# A minibinder on the exposed strands of an Acinetobacter protein

The starting design was an 88-residue minibinder against a carboxypeptidase regulatory-like domain-containing protein from Acinetobacter.

Target: MDKNIFLIPFFIFLTGCFPVYKTQKPQLTVNVVNERGVAIPKVKVVLVTSVRPAKIDDQYDEKYSNQIGVVNFEKQAQWKVESLMIHGVQFYDWHLCAAKEGYITQDFIVVTKNEQIKIILKQGNTPSRQYAYQC

Starting design: DVSIKSVKAKGNRATVTFTDGSKDTLTLKRDGNRPLPVSIIKDDGWEIIASPRLDPNDPDRFESVTVAAKNPKTGIVETQPADVPPAN

Predicted starting complex, target first:
């Protein structure tokens, strides 16, 4: 047992491979309200997950707000083995997009793994086509 | 209680006004055709992130910005959009 404890870190160093705990999707509690603080049901909320530097297509998780204006996204995290020689370290970036007819679409970056978010939608039409995200 | 009162944007700058009268300005950034998020942390602990959007008809121009600000007392993130007026 004692000898194996010393050899494990040494062997990992020599291979350039190491286990990492990766949060692939954040835990989000989203409340969607209008400018008066009133909940808006049936708002499309899309969590967009991007991975860098790998050239993997973005993942889109589409949900709709409930009768009290709430959308929940559950955390996804797992252990992975990463090699610095083959793939490099992977980074996960997140964006939220919220859209409903009669409201101006919002999109913004999410930087933390666990957030409570209040989205305030303003009435109006989104004036132009979005570049990055489909809401 | 302190919250976002308004967000106004012009050119490459976004100004956030809070209900206590404080104001903060963020300089919007891009990497080619990719808008970049920018952030600041206020002295009172508010964390502000600006997420800009480029004009699809003129990618050299910012079209809008969404400001997300995290309340240090509650941990709740508030969001508010602002349009960037076109240049004259």
């Amino acid at each position: 047992m004692d000898k194996n404890i010393f050899l494990i870190p040494f062997f990992i160093f020599l291979t350039g491979c190491f286990p990492v705990y990766k949060t692939q999707k954040p835990q989000l509690t989203v409340n969607v309200v209008n400018e008066r603080g009133v909940a808006i049901p049936k708002v499309k909320v899309v969590l967009v997950t991007s991975v860098r530097p790998a050239k993997i297509d973005d993942q889109y998780d589409e949900k709709y707000s409930n009768q009290i204006g709430v959308v929940n996204f559950e955390k996804q995290a797992q252990w992975k083995v990463e090699s610095l020689m083959i793939h490099g370290v992977q980074f996960y970036d997140w964006h939220l997009c919220a859209a409903k007819e009669g409201y101006i679409t919002q999109d913004f970056i999410v930087v933390t793994k666990n957030e409570q978010i209040k989205i305030i939608l303003k009435q109006g039409n989104t004036p132009s086509r979005q570049y990055a995200y489909q809401c | 209680d302190v919250s976002i009162k308004s967000v106004k944007a012009k050119g490459n700058r976004a100004t956030v006004t809070f209900t206590d009268g404080s104001k903060d300005t963020l300089t919007l950034k891009r990497d080619g055709n990719r808008p970049l998020p920018v952030s600041i942390i206020k002295d009172d602990g508010w964390e502000i992130i600006a997420s800009p959007r480029l004009d699809p008809n003129d990618p050299d121009r910012f079209e809008s910005v969404t400001v997300a600000a995290k309340n240090p007392k509650t941990g709740i993130v508030e969001t508010q959009p602002a349009d960037v007026p076109p240049a004259n």

Binder strand 7 paired with a target strand, with V77 and T79 making backbone hydrogen bonds to target Q116 and K118. Binder strands 5 and 6 lay across target Q106 to V111, where S51, T66 and T79 gathered around target F108. All structures and binding changes described here were computed by a model, not measured.

## The paired strand and the surface around target F108

The first variant was I76->R, on strand 7, where the isoleucine had rested against target Q116. The model predicted severely impaired binding and could no longer place the binder reliably. A positive charge may have been unwelcome near target K118, though no contacts were available to confirm this.

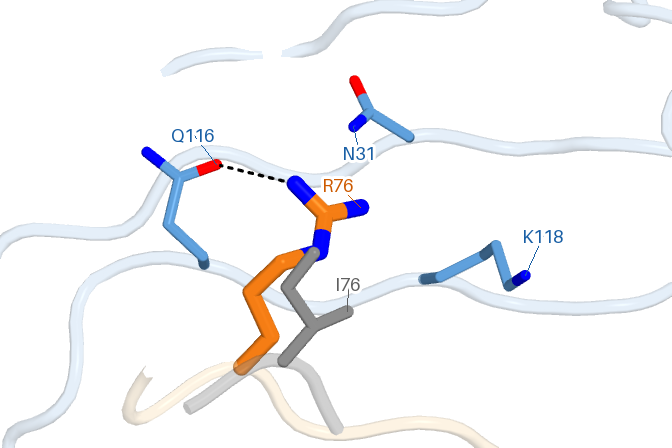
I76->R near target Q116 and K118, with the old side chain gray, the new one orange and target residues blue. In every panel, a dashed line is a polar contact in that particular model; only those that persist from model to model count as bonds in the text.

A68->L enlarged a strand 6 residue that had only grazed target F108. With the starting design as the baseline, it raised predicted affinity greatly. The leucine packed against F108, probably covering aromatic surface that alanine was too short to reach. Binder I49 and P81 lost their contacts with target V111 and K122, but the mutation was carried forward.

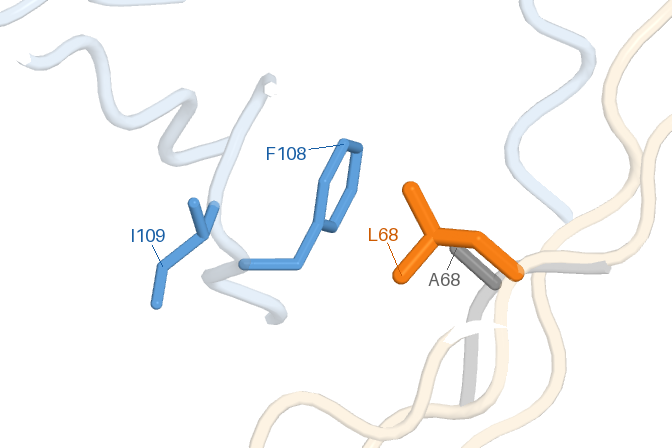
A68->L beside target F108 and I109.

S51->F + R53->K changed strand 5. S51 had touched target F108 and hydrogen-bonded to the backbone of target I109, while R53 had formed a salt bridge with target D107 and leaned on target Y131. The computed verdict was a large impairment, with no dependable binding arrangement. Phenylalanine cannot make the serine's hydrogen bond and may have crowded the site, but the two mutations were not separated.

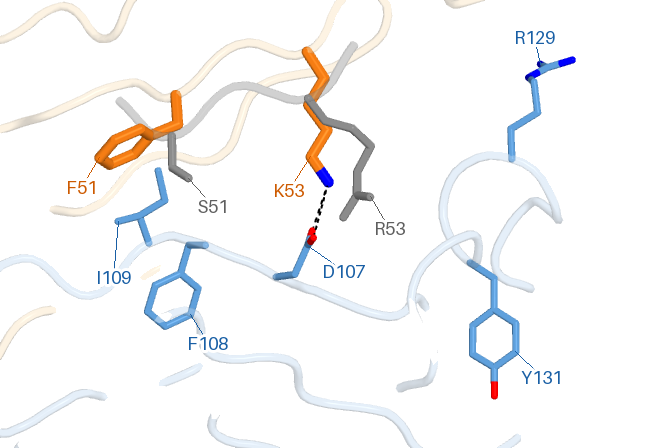
S51->F + R53->K with target D107, F108, I109, R129 and Y131.

P37->R replaced a loop proline that had packed against target I109. The model classed it as strongly affinity-reducing. The arginine touched target V111 instead, and binder S51 lost both its F108 contact and its hydrogen bond to I109. New contacts from binder I49 and E78 did not compensate. The compact, rigid proline probably helped seat this edge of the binder.

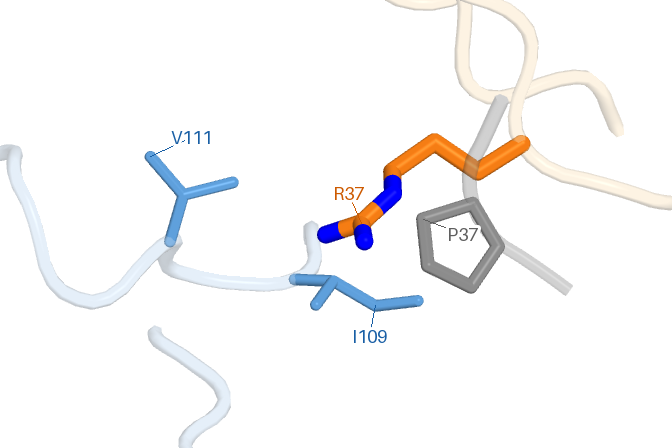
P37->R near target I109 and V111.

T66->V exchanged a hydroxyl for a methyl on strand 6, where the threonine lay against target F108. The model predicted improved binding. Valine kept that contact, while binder E78 and P81 picked up contacts with target K118 and K122. A nonpolar group of similar shape likely suited the aromatic ring better. The mutation joined L68 in the best design so far.

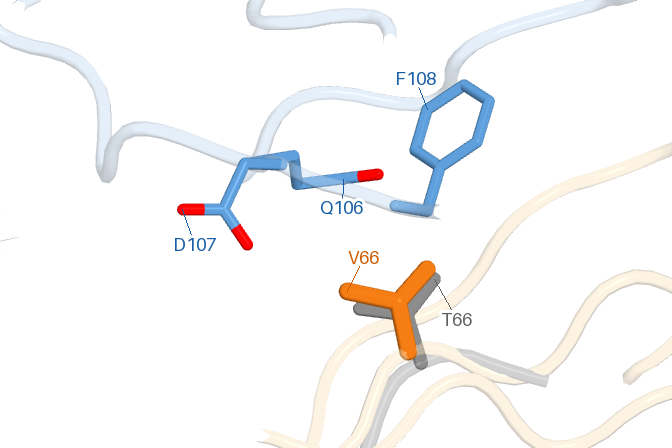
T66->V with target Q106, D107 and F108.

## The end of strand 7 and its neighbors

In Q80->L + P81->Q, the old glutamine had only brushed target I120 and K122, and the proline had packed on target Q106 and K122. Relative to the best design so far, the pair raised predicted affinity, and both were kept. L80 settled against I120 and K122. Q81 touched target I104 and Q106 and hydrogen-bonded to K122 through its backbone, and binder T79 gained a backbone bond with I120. Binder E63 lost its salt bridge with target R129.

Better hydrophobic packing could explain the gain, as could removing proline, which lacks a backbone NH and fits strands poorly. Neither mutation was tested alone.

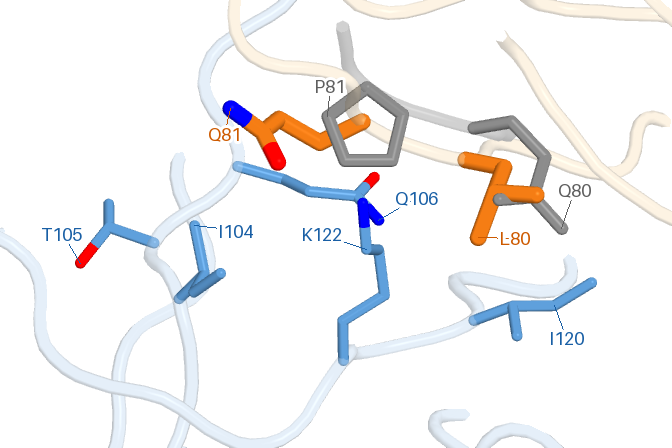
Q80->L + P81->Q with target I104, T105, Q106, I120 and K122.

Q81->Y put a ring where glutamine had contacted target I104, Q106 and K122. The predicted verdict was no appreciable change, so Q81 stayed. Tyrosine reproduced the same contacts, including the backbone hydrogen bond, which suggested that side-chain identity mattered little to them.

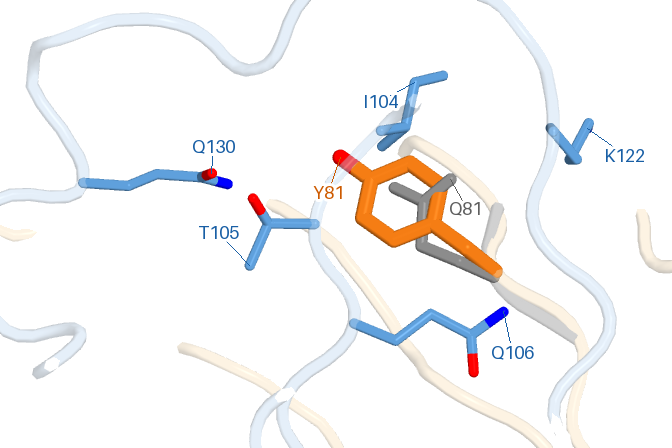
Q81->Y near target I104, T105, Q106, K122 and Q130.

L68->F + Q81->E altered the leucine on target F108 and the glutamine beside target I104, Q106 and K122. This variant was classed as sharply reducing predicted affinity. F68 reached target V111 as well as F108, and E81 gave up I104 while forming a salt bridge with target R129. However, binder P37 and S51 lost their hold on target I109 and F108, and binder R53 came close to the like-charged R129. The larger ring may have displaced the binder, although the glutamate could also have been responsible.

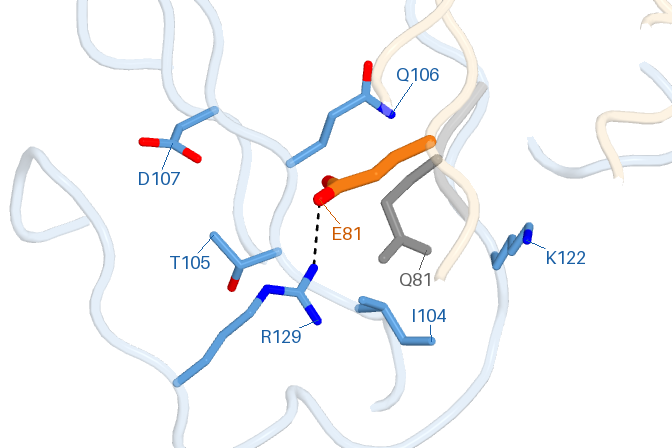
The Q81->E mutation of this pair, with target I104, Q106, K122 and R129.

## The rim of the interface and beyond

K70->R + V77->I made two conservative swaps. K70 had formed a salt bridge with target E115, and V77 had packed on target I117 while pairing with the target backbone. The model returned essentially unaltered binding, and neither was adopted. R70 retained the salt bridge, and I77 retained the strand pairing while also touching E115, so similar chemistry apparently did the same job. Binder R53 lost its salt bridge with target D107 without an evident net cost.

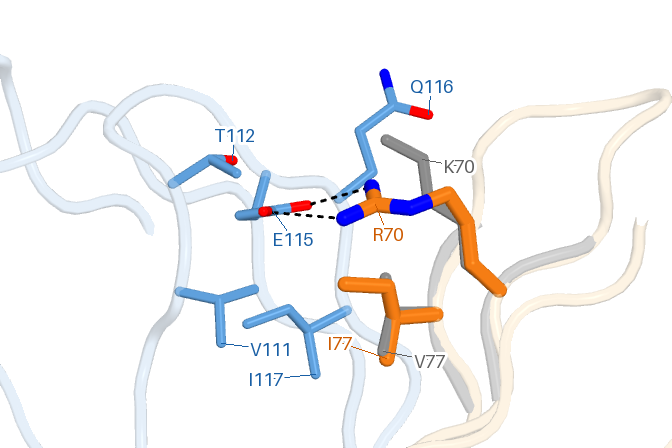
K70->R + V77->I with target V111, E115, Q116 and I117.

D1->E lengthened the binder's first residue, which had no lasting contact with the target. Predicted affinity remained at the level of the best design so far. The glutamate also stayed clear of the target, which probably explained the lack of effect, and it was not kept.

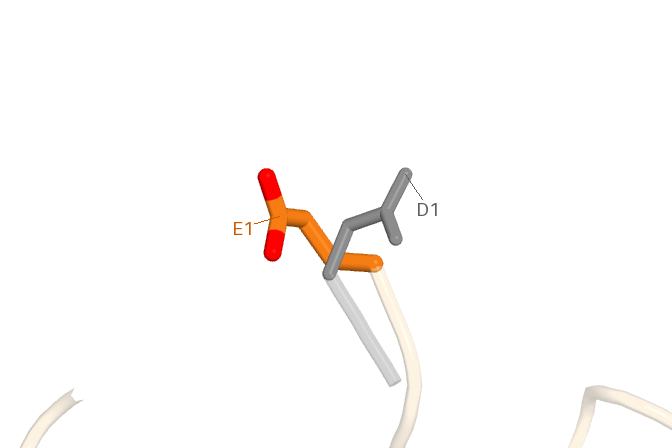
D1->E, with no target residue near enough to be drawn.

R53->L removed the charge from the residue that formed a salt bridge with target D107 and lay against target Y131. The computed verdict was no real change, and R53 stayed. Leucine preserved the Y131 contact, and binder E63 regained its salt bridge with target R129. Either the D107 bridge contributed little or the new pairing offset its loss.

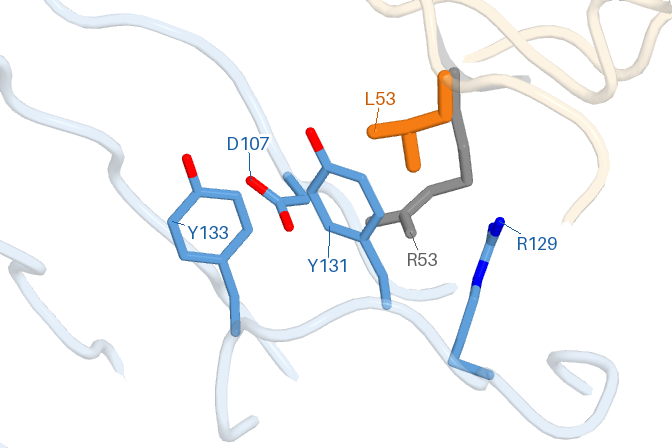
R53->L with target D107, R129, Y131 and Y133.

## Along strand 7 and across to strand 6

I76->L changed a residue that by then only skimmed target Q116 and K118. The model classed it as affinity-neutral, and it was set aside. Leucine packed more closely on both, but contact with these flexible polar side chains seemed to be worth little.

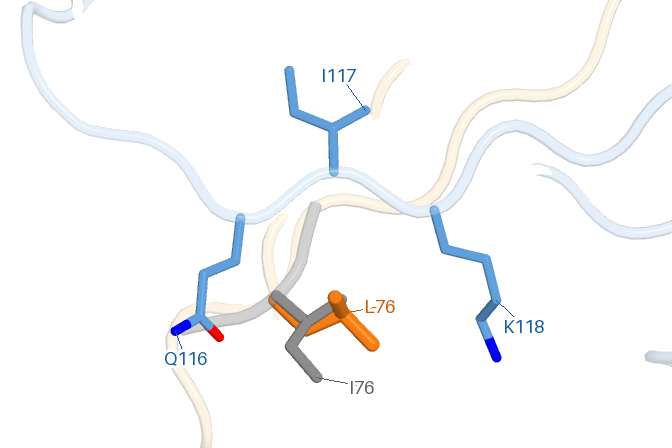
I76->L beside target Q116, I117 and K118.

T79->L replaced a threonine that had hydrogen-bonded to target Q106, touched target F108 and paired with the backbone of target K118 and I120. Predicted binding was heavily impaired, and the model found no trustworthy position for the binder. Leucine lacks the hydroxyl for Q106 and was probably too bulky for a spot where the two backbones had to stay close.

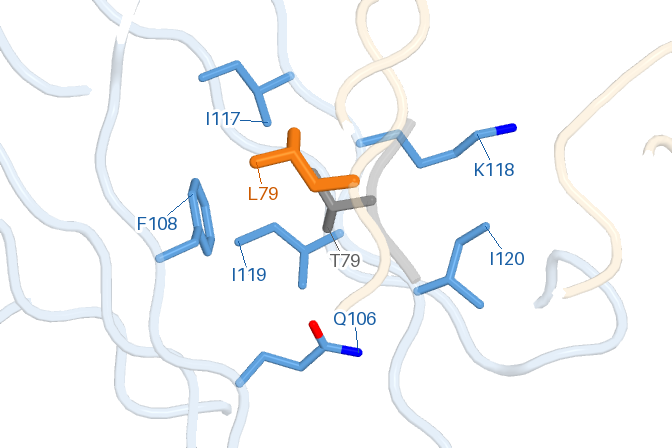
T79->L among target Q106, F108, K118 and I120.

Q81->R introduced a positive charge where glutamine had met target I104, Q106 and K122. Against the best design so far, computed affinity held roughly steady, so the mutation was dropped. Arginine kept those contacts and added a hydrogen bond to the backbone of target T105. That bond may have been too exposed to water to add much.

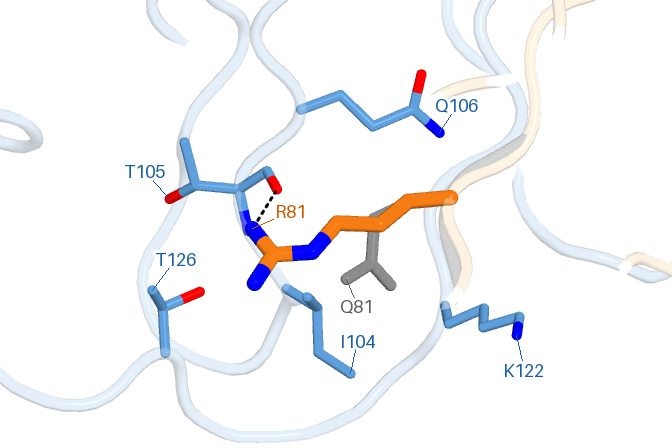
Q81->R with target I104, T105, Q106 and K122.

I76->V shortened the isoleucine that sat just within reach of target Q116 and K118. The predicted verdict was little or no change, and I76 remained. Valine made equally faint contact. The position appeared indifferent among the three aliphatic residues, although arginine had fared badly there in the starting design.

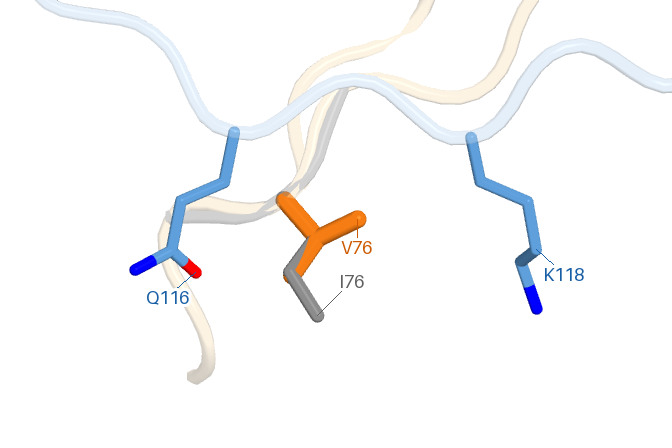
I76->V near target Q116 and K118.

L68->V trimmed the leucine lying against target F108. The mutation was classed as neutral for predicted affinity and was not taken up. Valine still packed on the ring, suggesting that either branched side chain could supply the contact that alanine had largely missed.

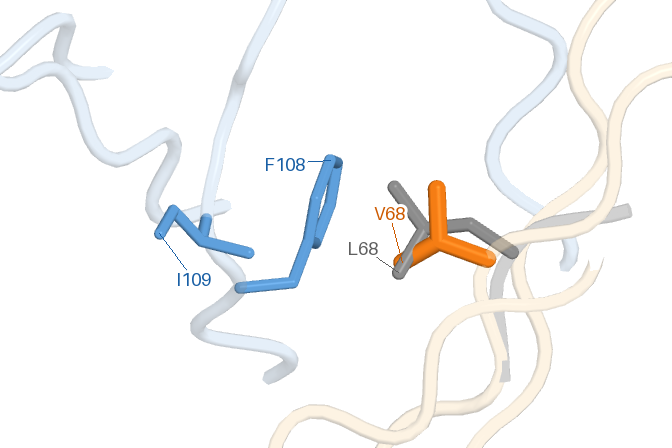
L68->V beside target F108 and I109.

## The resulting interface

The best design overall carried T66->V + A68->L + Q80->L + P81->Q. Its predicted binding was far better than that of the starting design, and its interface was modelled with confidence.

Final design: DVSIKSVKAKGNRATVTFTDGSKDTLTLKRDGNRPLPVSIIKDDGWEIIASPRLDPNDPDRFESVVVLAKNPKTGIVETLQADVPPAN

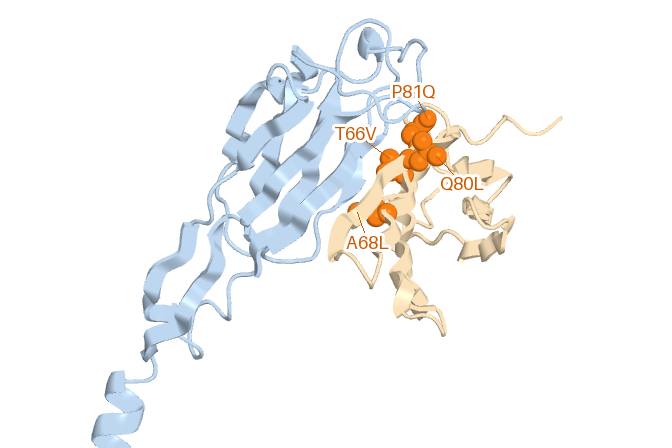
The whole final complex, with the target pale blue, the binder pale orange and side chains that differ from the start as orange spheres.

The predictions favored a binder that paired strand 7 with target Q116, K118 and I120 and covered target F108 with medium-sized hydrophobic side chains. That meant valine at binder position 66 and leucine or valine at 68. Position 79 did best with its small, hydrogen-bonding threonine. Leucine at 80 and glutamine at 81 were favored as a pair, and tyrosine or arginine served about equally at 81. Binder P37 and S51, against target I109, appeared worth keeping, since both variants that lost the S51 hydrogen bond in a modelled complex fared much worse.

At the rim, binder position 76 accepted isoleucine, leucine or valine, position 53 did not need its charge, and extra contacts often brought no predicted gain. The predictions argued against arginine at 37 or 76 and leucine at 79. They also suggested caution with phenylalanine at 51 or 68, beside target F108, though each was tried only alongside another mutation.